Designing a nanobody against ferredoxin

The target is ferredoxin: MEQNFNVTIRLNGKTQTFSCSSDQTIISGAESAGIELPSSCCAGLCTTCAARLSEGKIDQPDAMGIKPELQDEGYVLLCVAYPRSDLSIEAGQEDALYEAQFGQYQK

The starting nanobody, numbered sequentially like the target: QVQLVETGGGLVQPGGSLRLSCTASGFLSGIAYMTWYRQAPGKQRELVAVITVRKGRTNYTDSVRGRFTISRDNTKNMVYLQMNSLKPEDTAVYYCNVWGTNSWGQGTQVTVSS

Backbone model:
């Protein structure tokens, strides 16, 4: 069943809200609303569109660029994530995701 | 689908150096990271080094930090691992991999022995 959800996104100190269908990716919903977010390949392997979910639920079965345990901690790839509720998201988290996935090798 | 070919392995004495090369081909649009792994006999494959495709940031497992350098050719889909000050515990088959894929090549054997 298709549903529409309100997505609240913070990027660079700006907060914007848009409607996104459960059948479209969050990046696609943002583009339809004229909101520019970091993205690149839209295939789930790049991390340019990385974000952190603070509220809500998503589904991202193709998010191959994020370890499963970090997906459980709220990391999302907006280019392959579908909303399953109203969402609150911190965009622009590529560097934070890199540190979370690989920072353990720095001591 | 991605295909990976590792070369440059060999037999070397402790303290020696080797440079591994990886050629990646196939569908490579939009990848985030290239990695090197190694697998010693009877052990699980372990991450050795990572490089980000866009910015060239690197990271390493502790046992190789300061001795190994991962790098990438700007003009080709090639990734390198410069291995210096090699130790017997570095003996393994080395694999490159595109992060997030389950695509693996044959690997290249590195043996560090007197």
């Amino acid at each position: 069943m298709e549903q529409n959800f309100n997505v609240t996104i913070r990027l660079n100190g700006k907060t914007q809200t848009f409607s996104c269908s459960s059948d479209q990716t969050i990046i696609s919903g943002a583009e339809s609303a004229g909101i520019e977010l970091p993205s690149s390949c839209c295939a789930g392997l790049c991390t340019t569109c990385a974000a952190r979910l603070s509220e809500g639920k998503i589904d991202q079965p193709d998010a191959m660029g994020i370890k499963p345990e970090l997906q459980d901690e709220g990391y999302v790839l907006l280019c392959v994530a579908y909303p399953r509720s109203d969402l609150s998201i911190e965009a622009g988290q590529e560097d934070a995701l890199y540190e979370a996935q690989f920072g353990q090798y720095q001591k | 689908q991605v295909q990976l070919v590792e070369t440059g392995g060999g037999l070397v004495q402790p303290g020696g150096s080797l440079r591994l090369s990886c050629t990646a081909s196939g569908f490579l649009s939009g990848i985030a990271y290239m990695t090197w792994y190694r697998q010693a006999p009877g052990k699980q494959r372990e991450l050795v080094a990572v490089i980000t495709v866009r910015k060239g940031r690197t990271n390493y497992t502790d046992s190789v930090r300061g001795r190994f350098t991962i790098s990438r050719d700007n003009t080709k889909n090639m990734v390198y691992l410069q291995m210096n000050s090699l130790k017997p515990e570095d003996t393994a088959v080395y694999y490159c991999n595109v992060w997030g894929t389950n695509s693996w090549g044959q690997g290249t054997q590195v043996t560090v022995s007197s």

All structures and binding effects described here are computed, not measured.

1. What happens if the binder's Arg54, in CDR2, becomes serine? Arg54Ser gives a predicted loss. A long, positively charged side chain gives way to a short, neutral one, but neither design settles into a reliable position on the target, so contacts cannot explain the result. The starting design remains the current lead.

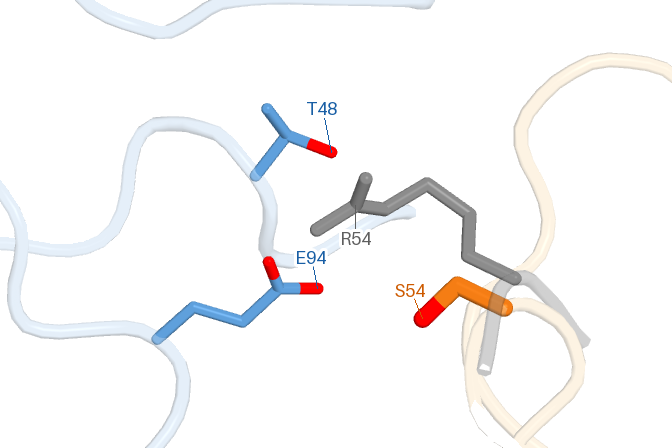
Arg54Ser near the target's Thr48 and Glu94, with the old side chain gray, the new one orange and target residues blue, as in all close-ups. Dashes in these pictures mark polar contacts in a single prediction; the text follows the consensus of the predictions, so the two can differ.

2. How does Thr52Val, also in the binder's CDR2, fare? The predicted effect is neutral. Valine keeps threonine's branched shape but replaces its hydroxyl with a methyl group. It rests against the target's Tyr98, whereas the current lead has no dependable placement, yet this brings no overall advantage and threonine stays.

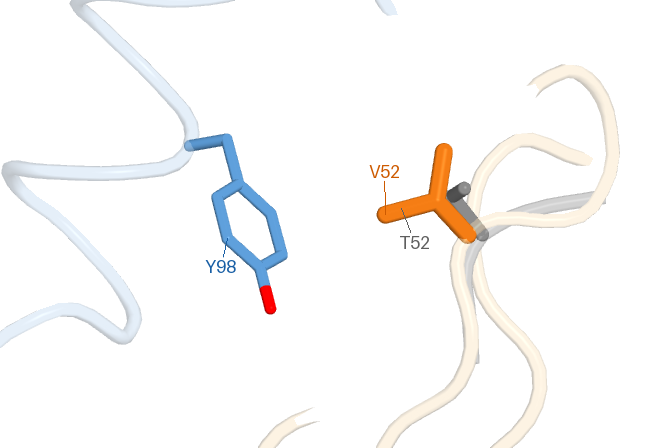
Thr52Val beside the target's Tyr98.

3. What about a negative charge in the binder's CDR1, through Met34Glu? The prediction hardly moves. Methionine has no reliable pose from which to read contacts, and glutamate makes no lasting contact with the target, suggesting that this position lies outside the interface. The mutation is set aside.

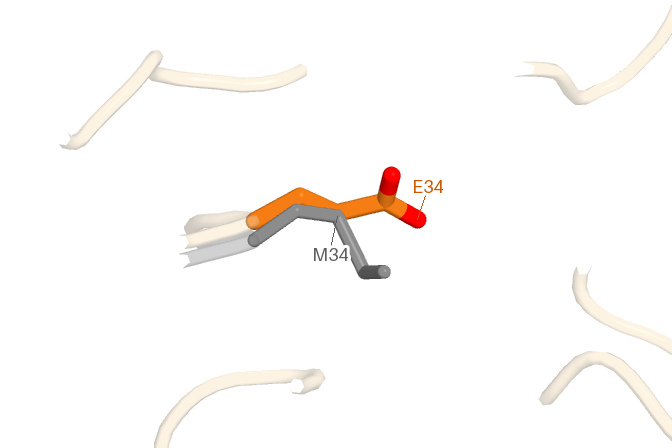
Met34Glu, with no target residue close enough to be drawn.

4. What does Gly30Gln do in the same loop? It yields neither a predicted gain nor a predicted loss. Glutamine adds a polar side chain where there was none, but the binder's placement is uncertain both before and after, so we learn little about this position. Glycine stays.

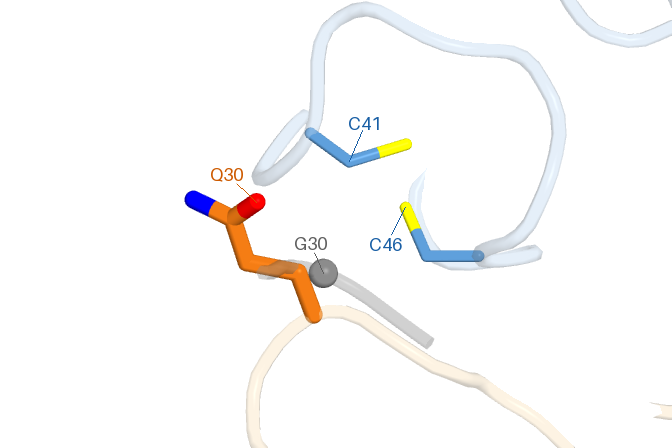
Gly30Gln near the target's Cys41 and Cys46.

5. And if the binder's CDR1 receives Ala32Leu? The predicted effect is positive. With alanine the binder has no settled pose; with leucine it docks, and the new side chain lies against the target's Gly65 and Leu77. A longer hydrophobic group plausibly reaches these loop residues and anchors CDR1. This design becomes the current lead.

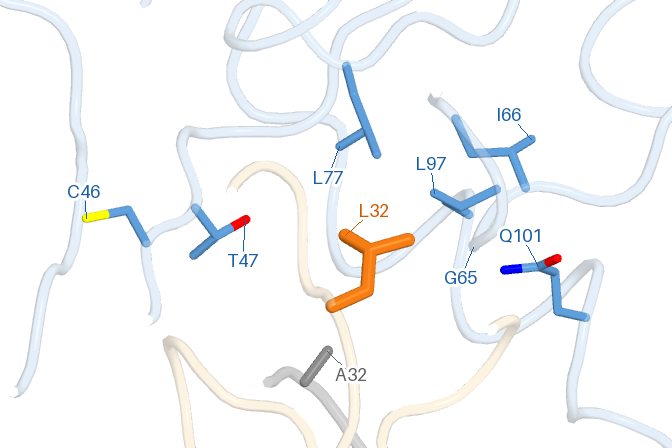
Ala32Leu among the target's Cys46, Thr47, Gly65, Ile66, Leu77, Leu97 and Gln101.

6. What comes of Gly30Ile, two residues away in the binder? The result is a large predicted loss. In the current lead, Gly30 forms a backbone-to-backbone hydrogen bond with the target's Cys46; with isoleucine, the complex can no longer be modelled reliably. A branched side chain may obstruct that close approach. Glutamine, by contrast, was tried when there was no stable pose to lose. Glycine is kept.

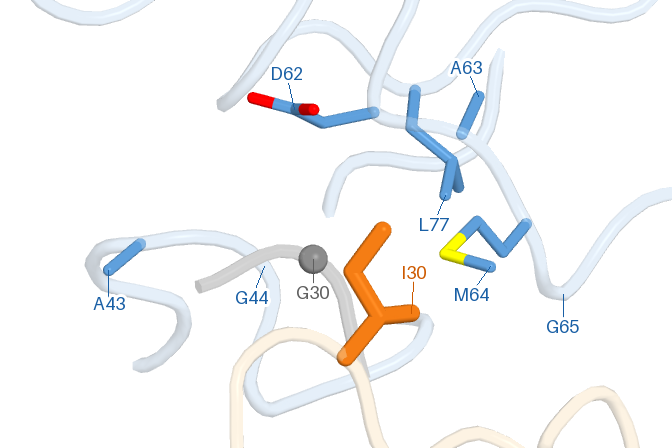
Gly30Ile with the target's Ala43, Gly44, Asp62, Ala63, Met64, Gly65 and Leu77.

7. How does the binder's CDR3 take Thr101Ser? The predicted effect is negative. Threonine only grazes the target's Met64, while the smaller serine sits more fully against it. Elsewhere, the binder's Ala24 meets the target's Leu45, but its framework residue Asn77 loses both packing and a hydrogen bond with the target's Cys42. That shift may cost more than it brings, and the current lead stands.

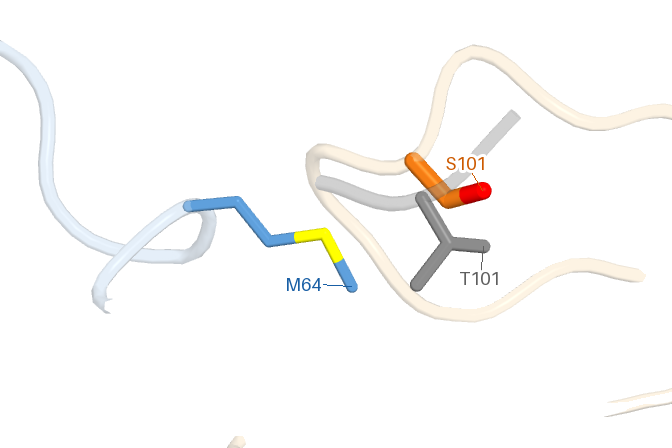
Thr101Ser beside the target's Met64.

8. What follows from Ile31Gln in the binder's CDR1? A large loss is predicted. Isoleucine leans on the target's Leu45, while its backbone hydrogen-bonds to Thr47 and to the backbone of Cys46. With glutamine, no trustworthy pose remains. Glutamine has the same backbone groups, so the likely lesson is that the hydrophobic side chain holds them in position. Isoleucine stays.

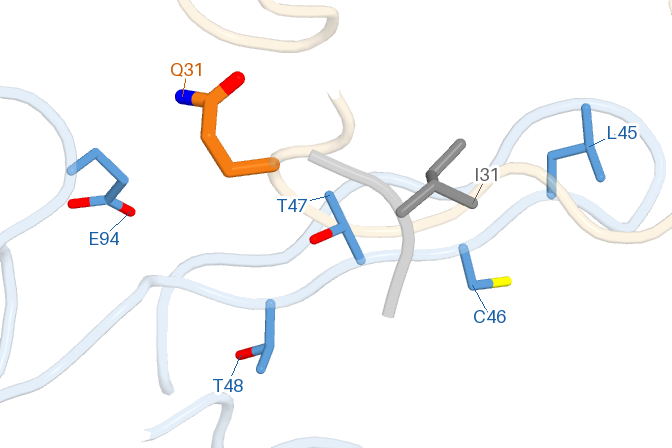
Ile31Gln laid onto the earlier design's pose, with the target's Leu45, Cys46, Thr47, Thr48 and Glu94.

9. What is the effect of Tyr33Arg, further along that binder loop? It is predicted to be strongly negative. Tyrosine nestles against Tyr98 and Phe102 on the target's helix and hydrogen-bonds to Gln101, whereas the arginine variant has no reliable docking position. A flexible, charged side chain probably cannot replace a flat ring on this aromatic surface. The mutation is dropped.

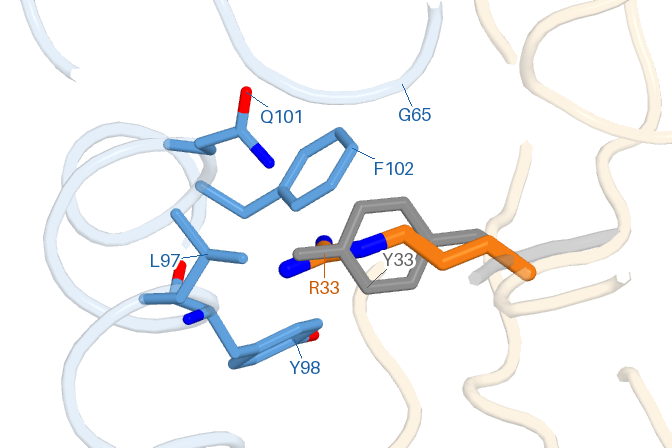
Tyr33Arg laid onto the earlier design's pose, with the target's Gly65, Leu97, Tyr98, Gln101 and Phe102.

10. Back in the binder's CDR2, where does Asn59Thr take us? It brings a predicted gain. Asparagine touches the target's Tyr105 and hydrogen-bonds to the backbone of Phe102, while its own backbone bonds to Tyr98. Threonine gives up the Phe102 bond but keeps the rest, adding a side-chain hydrogen bond to Tyr98 and contact with Gln106. Its hydroxyl and methyl groups seem to suit this partly polar, partly aromatic surface. This is now the current lead.

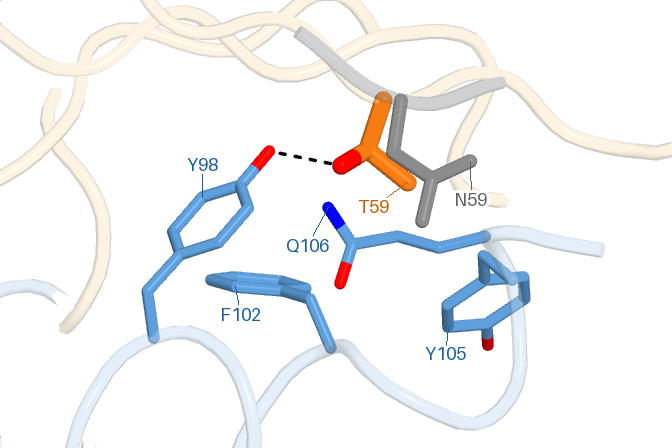
Asn59Thr with the target's Tyr98, Phe102, Tyr105 and Gln106.

11. What happens when Val50Ile, Thr58Ala and Thr59Lys enter the binder's CDR2 together? The predicted gain is large. Valine at 50 reaches only the target's Phe102, while the longer isoleucine also meets Tyr98 and Tyr105. Position 58 stays peripheral, brushing the target's Tyr98 and Gln106, and now Lys107. The binder's Lys59 gives up threonine's hydrogen bonds to Tyr98 but lies along Tyr98, Phe102, Tyr105 and Gln106, forms a salt bridge with Glu99 and hydrogen-bonds to the backbone of Tyr105. Those last two partners are lost by the binder's Arg57 and Arg65, respectively. Meanwhile, the backbone of Arg57 bonds to the target's Tyr98, and the binder's Tyr60 pairs backbones with Gln106 and touches Lys107. Fuller coverage of the aromatic patch may explain the gain, though no single mutation can be credited. All three pass into the current lead.

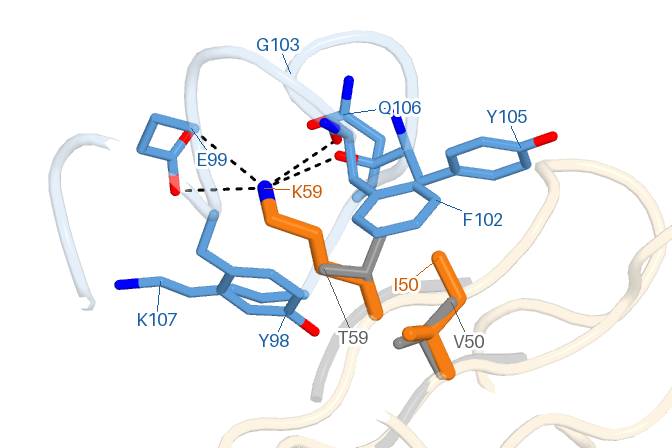
Thr59Lys and Val50Ile with the target's Tyr98, Glu99, Phe102, Gly103, Tyr105, Gln106 and Lys107.

12. What does Leu28Phe change in the binder's CDR1? The predicted effect is about nil. Both residues hydrogen-bond through their backbone to the backbones of the target's Gly44 and Cys46. The ring adds contact with Met64, and the binder's Ile31 now rests on Cys46, but its Asn77 loses a hydrogen bond to the backbone of the target's Ala43. These changes appear to cancel, and leucine stays.

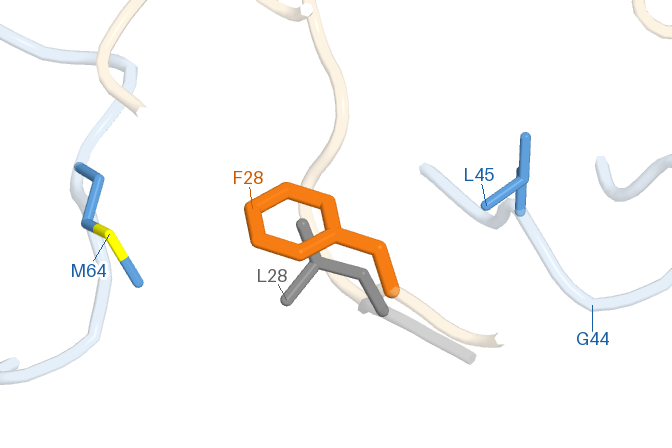
Leu28Phe near the target's Gly44, Leu45 and Met64.

13. What if Leu32Ala restores the binder's original residue at that position? The predicted effect is sharply negative. Leucine reaches the target's Gly65 and Leu77, while alanine touches Cys46 and Thr47 instead. The binder's Tyr33 and Thr101 gain contact with Thr47 and Leu45, respectively, but its Val2 leaves Leu45, and its Phe27 and Leu28 disengage from Gly44. As in trial 5, leucine appears to seat the whole loop, and it is retained.

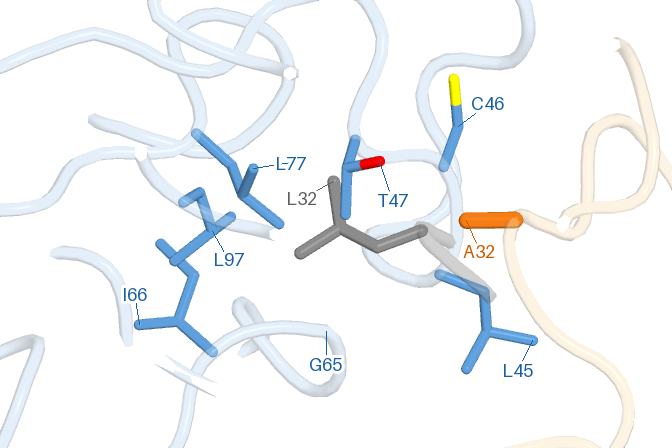
Leu32Ala among the target's Leu45, Cys46, Thr47, Gly65, Ile66, Leu77 and Leu97.

14. How does the binder respond to Gly30Asp? With a large predicted loss. Glycine's backbone bond to the target's Cys46 disappears along with any dependable pose. Since hydrophobic isoleucine and charged aspartate both disrupt the docked complex, the likely problem is limited room, or a backbone shape that needs glycine. The current lead is unchanged.

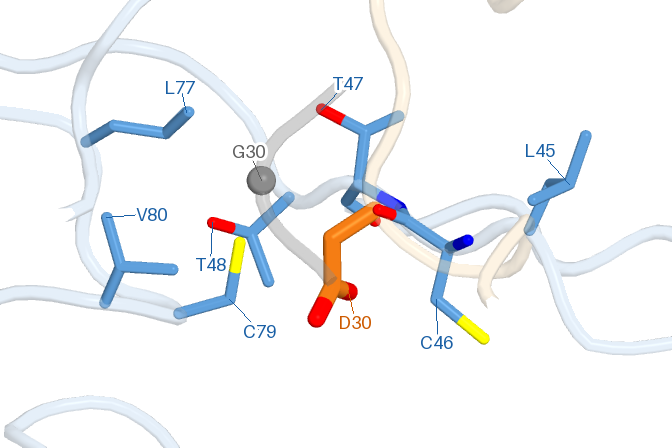
Gly30Asp laid onto the earlier design's pose, with the target's Leu45, Cys46, Thr47, Thr48, Leu77, Cys79 and Val80.

15. What do Thr52Ser, Arg54Tyr and Lys55Arg do together in the binder's CDR2? Their predicted effect is negative. Position 52 keeps its contact with the target's Tyr98, and position 55 its salt bridge with Asp95. Arg54, however, stretches across the target's Pro38, Ser39, Ser40 and Thr47 and forms a salt bridge with Glu94, whereas neutral tyrosine merely touches Glu94 and Asp95. The binder's Val53 gains contact with the target's Ser40, Cys41 and Cys42, but its Phe27 leaves Gly44 and its Leu28 loses the bonds to Gly44 and Cys46. Losing arginine is a plausible cause, in keeping with trial 1, but is not isolated here. None of the three is kept.

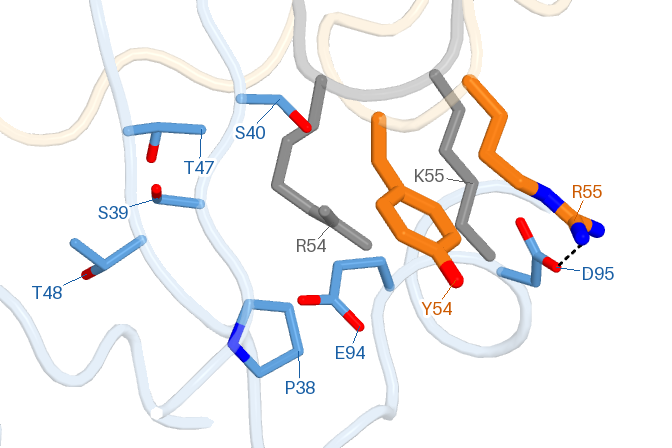
Arg54Tyr and Lys55Arg with the target's Pro38, Ser39, Ser40, Thr47, Thr48, Glu94 and Asp95.

16. What does Leu28Lys do in the binder's CDR1? It produces a predicted loss. Leucine's backbone bonds to the target's Gly44 and Cys46 vanish, and lysine finds no lasting partner. The binder's Val2 and Phe27 also lose hold of Leu45 and Gly44, and its Ile31 loses the bond to Cys46. Since phenylalanine is tolerated, a hydrophobic side chain here probably helps keep the backbone aligned. Leucine stays.

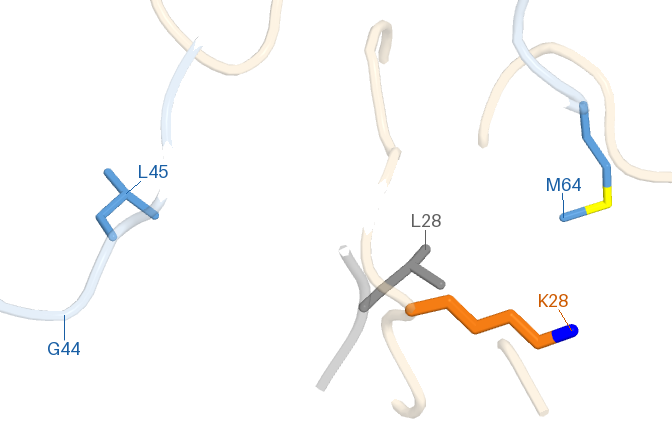
Leu28Lys near the target's Gly44, Leu45 and Met64.

The best design overall comes from trial 11 and carries Ala32Leu, Val50Ile, Thr58Ala and Asn59Lys. It shows a large predicted gain over the start, and its interface is modelled with confidence.

Its sequence is: QVQLVETGGGLVQPGGSLRLSCTASGFLSGILYMTWYRQAPGKQRELVAIITVRKGRAKYTDSVRGRFTISRDNTKNMVYLQMNSLKPEDTAVYYCNVWGTNSWGQGTQVTVSS

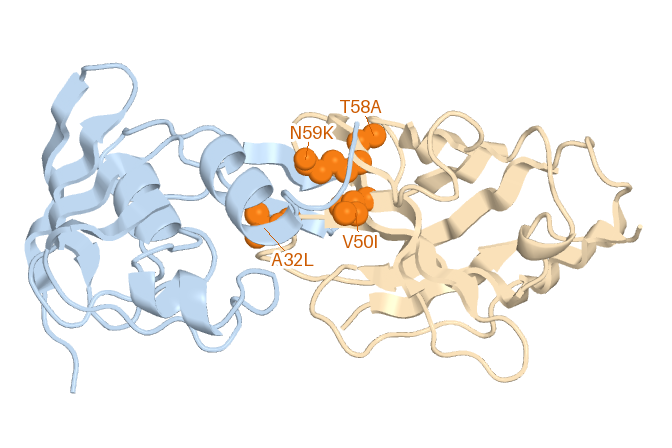
The whole final complex, with the target pale blue, the binder pale orange and side chains that differ from the start as orange spheres.

What, then, does this target want? Along its Gly44 to Thr47 stretch, the predictions favor backbone pairing with CDR1, supported by leucine or phenylalanine at binder position 28, glycine at 30 and isoleucine at 31. They favor leucine at 32, long enough to reach the target's Gly65 and Leu77.

On the target's aromatic Tyr98, Phe102 and Tyr105, they favor rings and hydrocarbon: the binder's Tyr33 and, as part of a joint change, Ile50 and the long chain of Lys59. The binder's Trp99 also covers Phe102, though it is never varied. The target's acidic Glu94, Asp95 and Glu99 are met by positive charges at binder positions 54, 55 and 59.

The predictions argue against adding a side chain at binder position 30, shrinking 32 or 101, placing polar or charged residues at 28, 31 or 33, and giving up Arg54. A new local contact is not enough if the rest of the binder shifts away from its partners.